# Designing an antibody Fv against a putative phage protein from Lauvirus lau218

Target sequence: MTKTILKSNVVSFLENQKNNFTLNFFKKNGERRSIFANFNTPYLSIGSLANPHIIVNSIIDDGIRSVNVNTIDTFSIGNTAYRVI

Starting Fv, numbered sequentially along each chain: VH: QVQLVQSGAEVKKPGASVKVSCRASGYTFTDTVASWVRQAPGQGLEWMGWIIASLELADYSQKLQGRVTMTTDTSTNTVYMELRTLQSDDTAVYYCARHSIKKKKKKDDYGMKVWGQGTTVTVSS VL: DVVMTQSPLSLPVTLGQPASISCRSSQSVLNAQGNNWLNWFQQGPGQSPRRLIYKASNRSSGVPDRFSGSGSGTDFTLKISRVEAEDVGVYYCMQMLKSPWTFGGGTKVEIK

Predicted starting complex, target first:
Amino acid sequence: MTKTILKSNVVSFLENQKNNFTLNFFKKNGERRSIFANFNTPYLSIGSLANPHIIVNSIIDDGIRSVNVNTIDTFSIGNTAYRVI
Amino acid sequence: QVQLVQSGAEVKKPGASVKVSCRASGYTFTDTVASWVRQAPGQGLEWMGWIIASLELADYSQKLQGRVTMTTDTSTNTVYMELRTLQSDDTAVYYCARHSIKKKKKKDDYGMKVWGQGTTVTVSS
Amino acid sequence: DVVMTQSPLSLPVTLGQPASISCRSSQSVLNAQGNNWLNWFQQGPGQSPRRLIYKASNRSSGVPDRFSGSGSGTDFTLKISRVEAEDVGVYYCMQMLKSPWTFGGGTKVEIK
Repeated sequence: MTKTILKSNVVSFLENQKNNFTLNFFKKNGERRSIFANFNTPYLSIGSLANPHIIVNSIIDDGIRSVNVNTIDTFSIGNTAYRVI
Repeated sequence: QVQLVQSGAEVKKPGASVKVSCRASGYTFTDTVASWVRQAPGQGLEWMGWIIASLELADYSQKLQGRVTMTTDTSTNTVYMELRTLQSDDTAVYYCARHSIKKKKKKDDYGMKVWGQGTTVTVSS
Repeated sequence: DVVMTQSPLSLPVTLGQPASISCRSSQSVLNAQGNNWLNWFQQGPGQSPRRLIYKASNRSSGVPDRFSGSGSGTDFTLKISRVEAEDVGVYYCMQMLKSPWTFGGGTKVEIK
């Protein structure tokens, strides 16, 4: 099942998810990455720096990871896929 | 063994700025988070903000937003806190504290596990 | 801001007796994954704070087992099963769920 979601709603939607999610996004160097993650970290605020980054708990990396919200193109939770518009 | 060593005491006049350093040994800042916490004389603890060097991201207490900047120097394994436009009620001991970016054996490091010795900043005319 | 309220403010105790400190938050500090982002700290006279408990009930390494934390959501308790002379100082709870992170007002533990 595939749904669409506005870019402005992605963080608020994911913040409240009990389940882990797969994020697909682009790194600064243009490489597309996929991570399995959740928001189980105390560092949820986007910093005051110039970039619109979120911090997630990456299960694959066994630690926290920064993701540029503007580069998330798709994500999935359980059997539901989301395309960011 | 992680140890945090802060710069020495400072005496400032109102309107000035102060920049406190916090140098870590036994780890690199690229795998951790630092917080700054202050304590006015005879008072409780006040969180000022955190910085994650490896992500170049910081979050500041809204009360201090606009007056505080946190930076890192990974070549010297040091975190800095600068507080500008000082007032007398900024007189406090300023502490840095280390968190950890999660690693398998360091899952219990969330939440300011290791603290520096404190830096006394006195603001008086 | 999430307000953290501790009681009592002052706690005189007899050596070897139990002590209990309450911390209440104005909002739940339980996250979507079931973790309570609530820590406890001790600050001895003239010393830096020391973390005792993280995520409500997990004892930090090197902290004696006479310290225990409990509670969930908005109500939390730190217990010392048998107070020793080194336990004097001010105890703070702190929430790490909502920015700004906030401490309780402190509980001063003294030996009678």

All structures and binding outcomes here are computer predictions, not measurements.

## 1. VH Asp108 to Tyr

Q: VH Asp108, in CDR-H3, has no steady target contact. Does swapping it to Tyr compromise recognition?

A: No, predicted recognition is unaffected. The tyrosine packs against target Asn57 and hydrogen-bonds to it, with no evident benefit. The starting design remains the baseline.

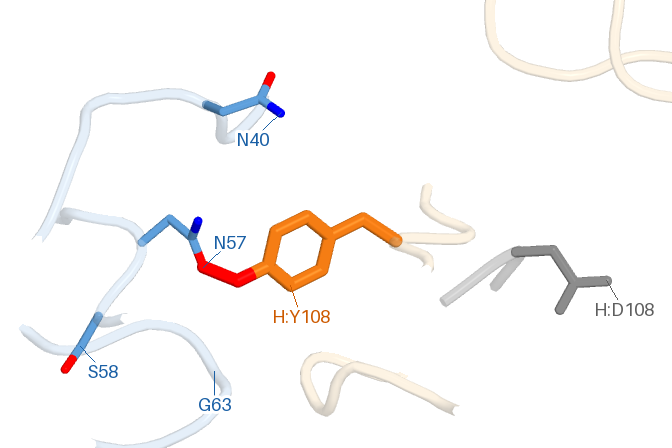
VH Asp108 to Tyr near target Asn40 and Asn57, with the old binder overlaid on the new pose (old side chain gray, new orange, target blue). Here and below, any dashes link polar atoms that lie close in one sampled model; the text follows the consensus of the predictions, so the two can differ.

## 2. VH Asp59 to Val, VH Tyr110 to Phe, VL Ser99 to Ile

Q: VH Asp59 grazes target Ser45, VH Tyr110 rests on target Pro42 and Tyr43, and VL Ser99 has no lasting partner. With Val, Phe and Ile respectively, does the variant bind more tightly?

A: No, predicted binding is essentially unchanged. Val59 meets target Ile46, while Ile99 stays unengaged. Phe110 keeps both ring contacts, suggesting the hydroxyl is dispensable.

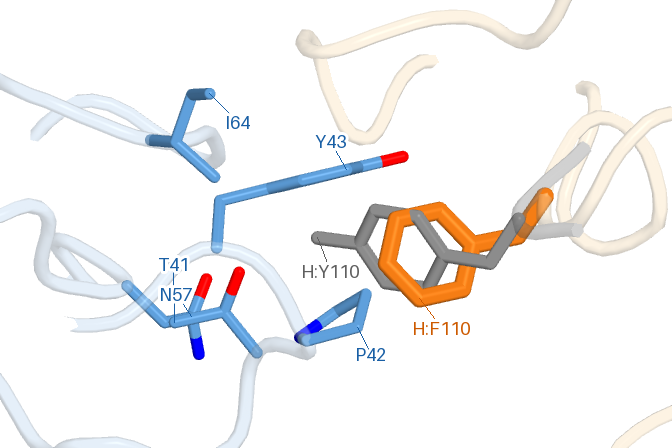
VH Tyr110 to Phe beside target Pro42 and Tyr43.

## 3. VH Glu56 to Ile, Asp59 to Asn, Lys102 to Asn

Q: VH Glu56 has no steady contact, while VH Asp59 and Lys102 brush target Ser45 and Asp62 respectively. Is binding lost with Ile56, Asn59 and Asn102?

A: No, the model preserves it. Asn59 skims target Ile46 and the other two engage nothing, so these charges seem peripheral.

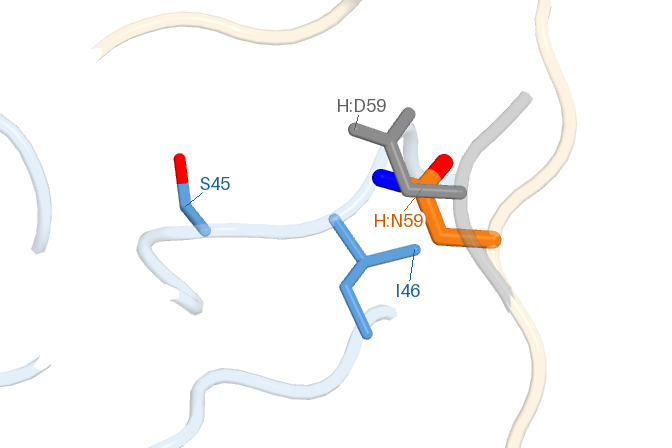
VH Asp59 to Asn near target Ser45 and Ile46.

## 4. VH Ile101 to Thr

Q: VH Ile101, in CDR-H3, packs against target Ile64. In which direction does Thr push binding?

A: Nowhere; the prediction stays put. The smaller threonine loses that contact, but VH Trp50 and Leu57 pick up target Ile46, perhaps compensating.

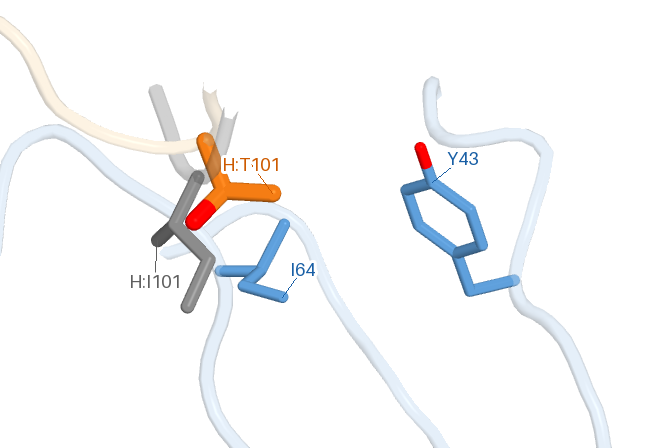
VH Ile101 to Thr near target Tyr43 and Ile64.

## 5. VL Asn31 to Ser

Q: VL Asn31, in CDR-L1, hydrogen-bonds to target Asn40. Does Ser compromise recognition?

A: No, modelled recognition holds. Serine loses the bond, but VL Gln33, Asn35 and Trp37 still surround target Asn40, which may make one partner expendable.

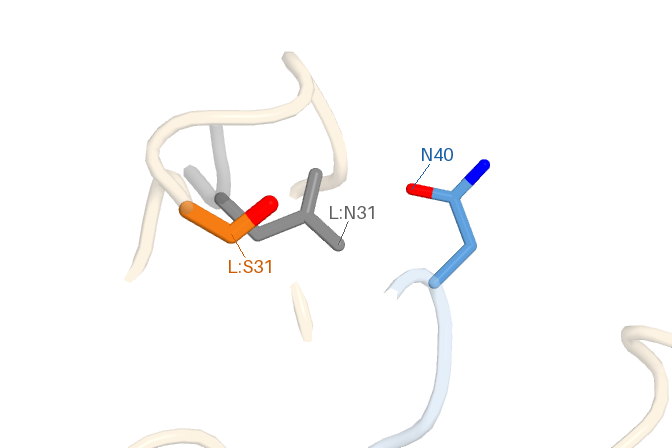
VL Asn31 to Ser beside target Asn40.

## 6. VH His99 to Asp, VH Lys103 to Tyr, VL Ala32 to Leu

Q: VH His99 packs and hydrogen-bonds with target Tyr43, VH Lys103 grazes target Asp62, and VL Ala32 touches target Asn16. With Asp, Tyr and Leu respectively, does the variant bind more tightly?

A: Yes, it is predicted to, and it becomes the baseline. Asp99 keeps both interactions with target Tyr43, and Leu32 offers target Asn16 a larger nonpolar surface. Tyr103 lies against target Asp62 and Gly63, with a backbone-to-backbone hydrogen bond to Asp62. Closer packing may help, but no single swap can take the credit.

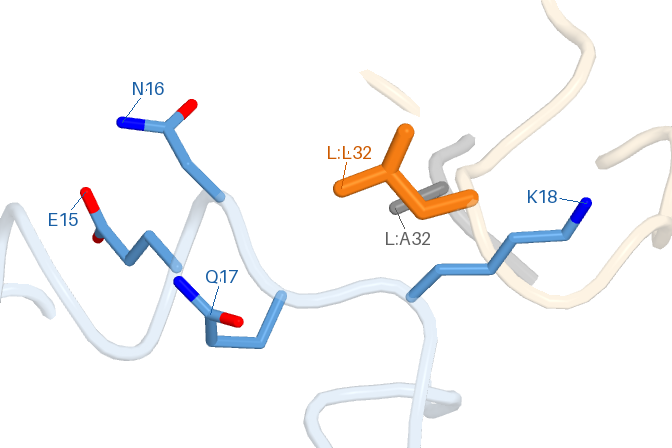
VL Ala32 to Leu beside target Glu15 through Lys18.

## 7. VH Ile52 to Leu, Ile101 to Tyr, Gly111 to Asp

Q: VH Ile52 now skims target Tyr43, Ile55 and Ile64. VH Ile101 packs on target Ile64 and bonds to it backbone to backbone, and VH Gly111 brushes target Tyr43. Is binding lost with Leu52, Tyr101 and Asp111?

A: No, computed binding is preserved. Leu52 settles on target Ile55, Tyr101 keeps the packing but not the bond, and Asp111 finds no partner. Small gains and losses may cancel.

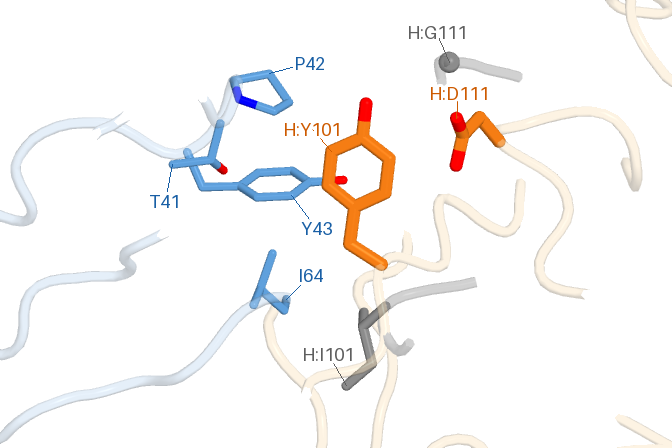
VH Ile101 to Tyr and Gly111 to Asp near target Tyr43 and Ile64.

## 8. VL Asn35 to Asp

Q: VL Asn35 hydrogen-bonds to target Asn40. In which direction does Asp push binding?

A: Neither way, in the model. Aspartate is similar in shape and can accept a hydrogen bond from the target's amide, which probably explains why the link survives.

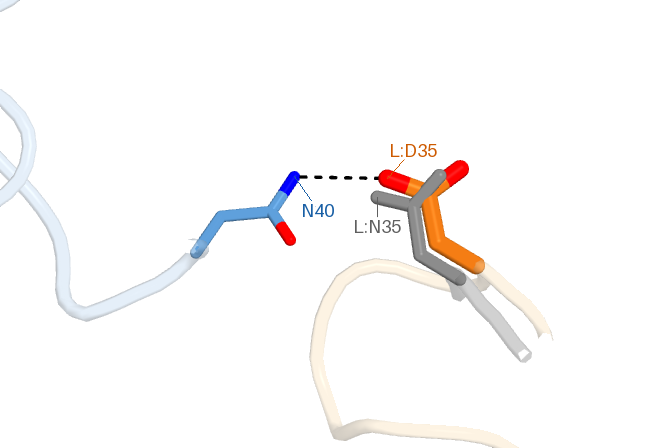
VL Asn35 to Asp beside target Asn40.

## 9. VL Trp101 to Ile

Q: VL Trp101, in CDR-L3, lies against target Pro42 and Tyr43. Does Ile compromise recognition?

A: Yes, predicted recognition suffers. Isoleucine holds neither residue, and CDR-H2 contacts shift toward target Ile46. Hydrophobicity alone seems insufficient without the indole's reach and flat face.

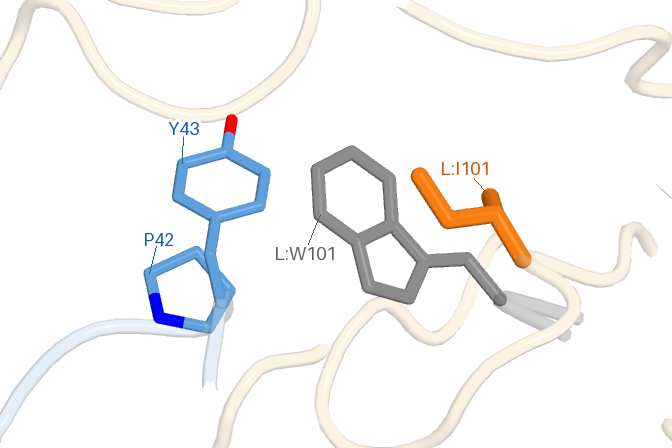
VL Trp101 to Ile near target Pro42 and Tyr43.

## 10. VH Trp50 to Asp, VH Leu57 to Ile, VL Asn35 to Leu

Q: VH Trp50 covers target Tyr43 and Ile55, VH Leu57 also meets target Ile55, and VL Asn35 bonds to target Asn40. With Asp, Ile and Leu respectively, does the variant bind more tightly?

A: No; predicted binding is far weaker. Asp50 only grazes target Tyr43, Ile57 only grazes target Asn51, and Leu35 touches target Asn40 but cannot hydrogen-bond through its side chain. Both nonpolar cover and polar pairing erode, so the blame cannot be apportioned.

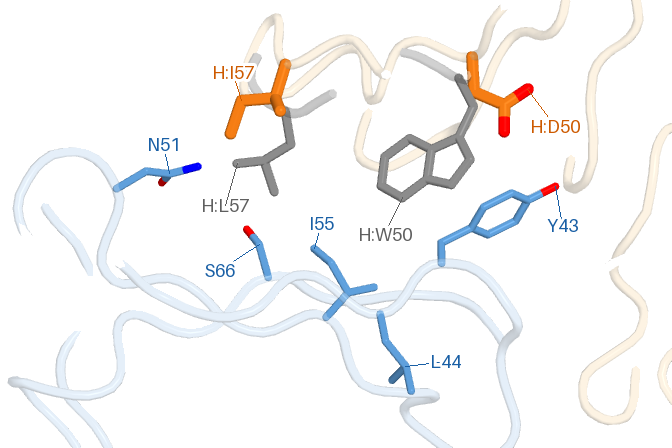
VH Leu57 to Ile and Trp50 to Asp near target Tyr43, Asn51 and Ile55.

## 11. VL Leu32 to Asn

Q: VL Leu32 packs against target Asn16. Is binding lost with Asn?

A: Yes, computed binding declines. The new asparagine trades packing for hydrogen bonds to the backbone of target Glu15 and Gln17. Such bonds replace ones to water, so they may repay less than leucine's packing.

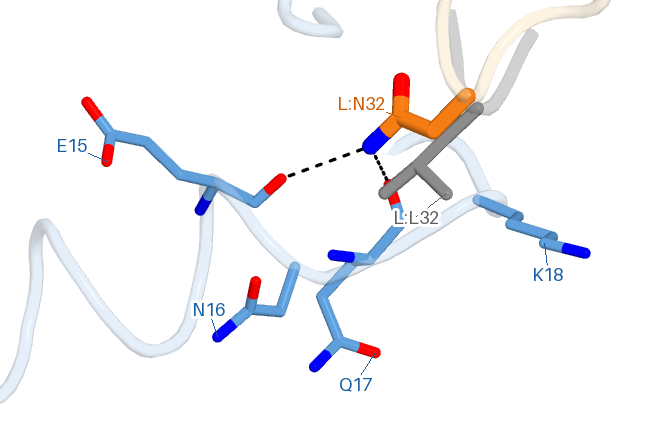
VL Leu32 to Asn beside target Glu15 through Lys18.

## 12. VH Asp108 to Tyr

Q: VH Asp108 still lacks a steady partner. In which direction does Tyr push binding on the current baseline?

A: Upward, by prediction, and this variant becomes the baseline. The ring now packs on target Asn40, while VH Tyr103 gains target Asn57 and CDR-H2 adds nonpolar contacts. The same swap was neutral in variant 1, so its value apparently depends on the swaps adopted since.

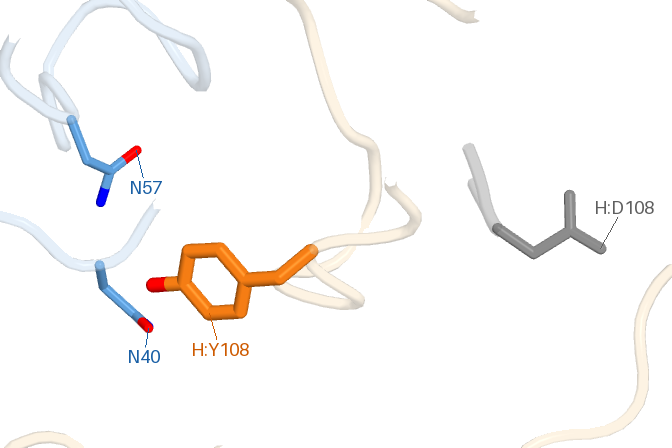
VH Asp108 to Tyr near target Asn40 and Asn57, with the old binder overlaid on the new pose.

## 13. VH Lys102 to Arg

Q: VH Lys102 now hydrogen-bonds to the backbone of target Asp61. Does Arg compromise recognition?

A: No, predicted recognition is unchanged. Arginine bonds to the backbone of target Ile64 instead, seemingly an even trade.

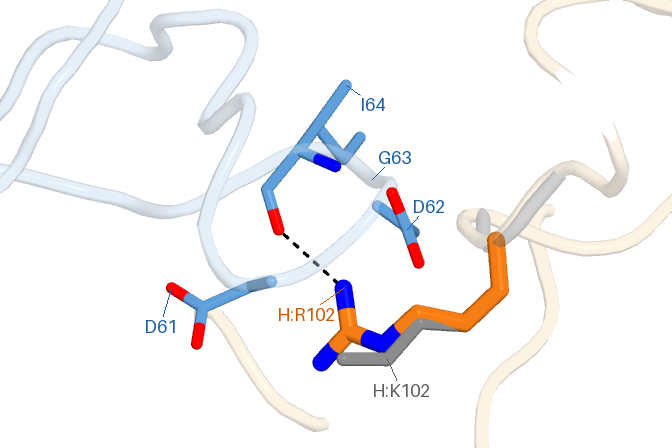
VH Lys102 to Arg beside target Asp61 through Ile64.

## 14. VL Leu32 to Gln

Q: VL Leu32 still rests on target Asn16. With Gln there, does the variant bind more tightly?

A: No; modelled binding is weaker, despite new hydrogen bonds from CDR-H3. Glutamine merely skims target Glu15 through Lys18. Together with variant 11, this suggests the position prefers nonpolar packing to an amide.

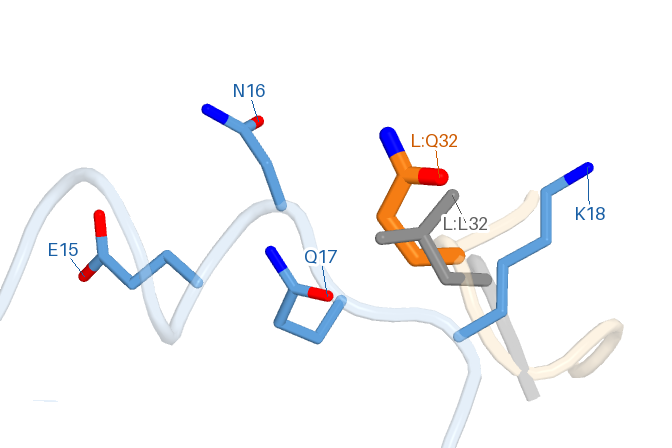
VL Leu32 to Gln beside target Glu15 through Lys18.

## 15. VH Ile101 to Ser

Q: VH Ile101 holds target Ile64 through packing and a backbone hydrogen bond. Is binding lost with Ser?

A: Yes, predicted binding drops. Serine keeps both contacts, but VH Trp50 and Leu55 lose target Ile55, and VH Ile52 loses target Tyr43. The cost may be indirect, though Thr was tolerated on an earlier baseline, so small size alone is an uncertain explanation.

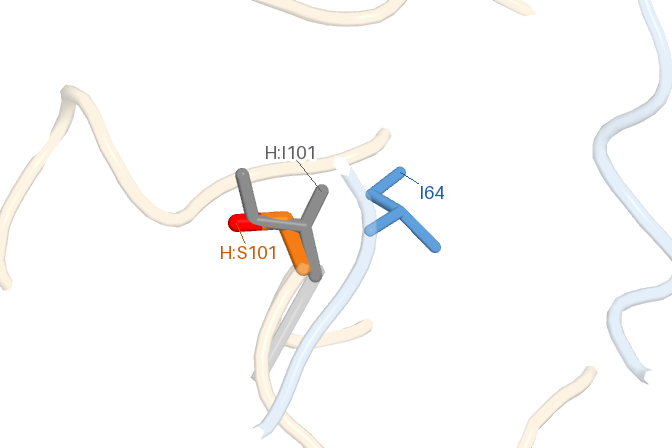
VH Ile101 to Ser beside target Ile64.

## 16. VH Leu57 to Tyr

Q: VH Leu57, in CDR-H2, nestles against target His53 and Ile55. In which direction does Tyr push binding?

A: Downward, in the model. Tyrosine instead packs on target Ser45 and Asn51 and hydrogen-bonds to Ser45, while VH Trp50, Ile52 and Leu55 each lose a contact. The ring probably fits this cluster less well than leucine.

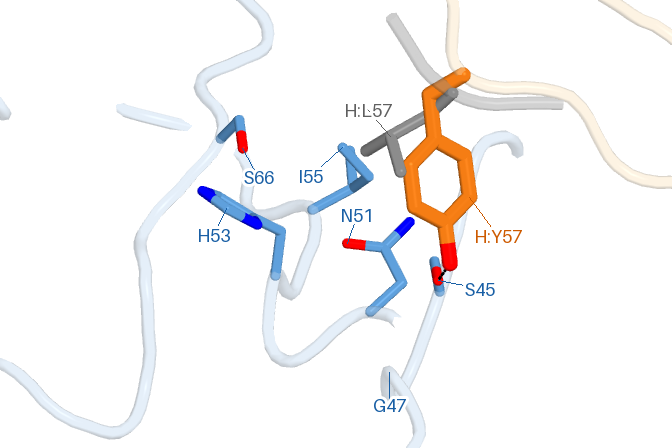
VH Leu57 to Tyr among target Ser45, Asn51, His53 and Ile55.

## 17. VH Trp50 to Tyr, Leu57 to Glu, Ile101 to Leu

Q: VH Trp50 contacts target Tyr43 and Ile55, VH Leu57 target His53 and Ile55, and VH Ile101 target Ile64. Do Tyr50, Glu57 and Leu101 compromise recognition?

A: Yes, predicted recognition falls sharply. Tyr50 keeps target Tyr43 and bonds to the backbone of target Leu44, Glu57 bonds to target His53, and Leu101 retains target Ile64 while adding Tyr43. Positions 50 and 57 both abandon target Ile55, as in variant 10, a plausible cause that these combined swaps cannot prove.

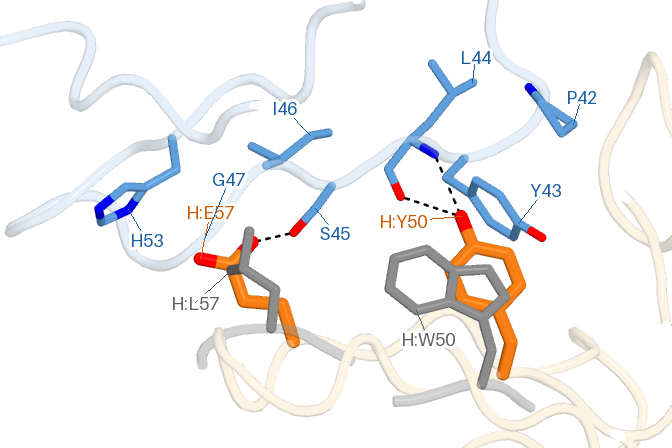
VH Leu57 to Glu and Trp50 to Tyr near target Tyr43, Leu44 and His53.

## What this target wants from a binder

The best design is variant 12, which carries VH His99 to Asp, Lys103 to Tyr and Asp108 to Tyr, plus VL Ala32 to Leu. It is predicted to bind far better than the start, with moderate confidence in the modelled interface.

Final sequence: VH: QVQLVQSGAEVKKPGASVKVSCRASGYTFTDTVASWVRQAPGQGLEWMGWIIASLELADYSQKLQGRVTMTTDTSTNTVYMELRTLQSDDTAVYYCARDSIKYKKKKYDYGMKVWGQGTTVTVSS VL: DVVMTQSPLSLPVTLGQPASISCRSSQSVLNLQGNNWLNWFQQGPGQSPRRLIYKASNRSSGVPDRFSGSGSGTDFTLKISRVEAEDVGVYYCMQMLKSPWTFGGGTKVEIK

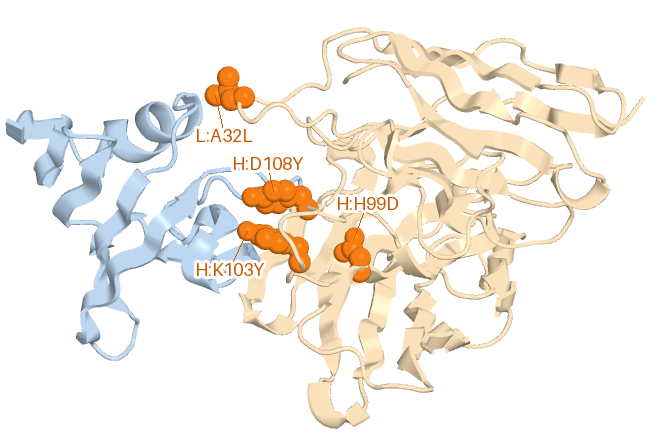
The final complex, with the target pale blue, the binder pale orange and the changed side chains as orange spheres.

The predictions favor large rings around target Pro42 and Tyr43: Trp at VH 50 and VL 101, and Tyr or Phe at VH 110. VH Asp99 supplies a hydrogen bond to that target tyrosine. Target Ile55 and Ile64 suit the nonpolar set of VH Trp50, Leu55, Leu57 and Ile101.

Along the target's Asp62 and Gly63, the best model places VH Tyr103, which pairs backbone to backbone with Asp62. Target Asn40 takes Asn or Asp at VL 35 and, in this setting, Tyr at VH 108. Target Asn16 favors Leu at VL 32.

The predictions argue against amides at VL 32, Ile at VL 101, Ser at VH 101, Tyr at VH 57, and combinations that pull VH 50 and 57 off target Ile55. Here, trading established packing for a new hydrogen bond repeatedly accompanies weaker predicted binding.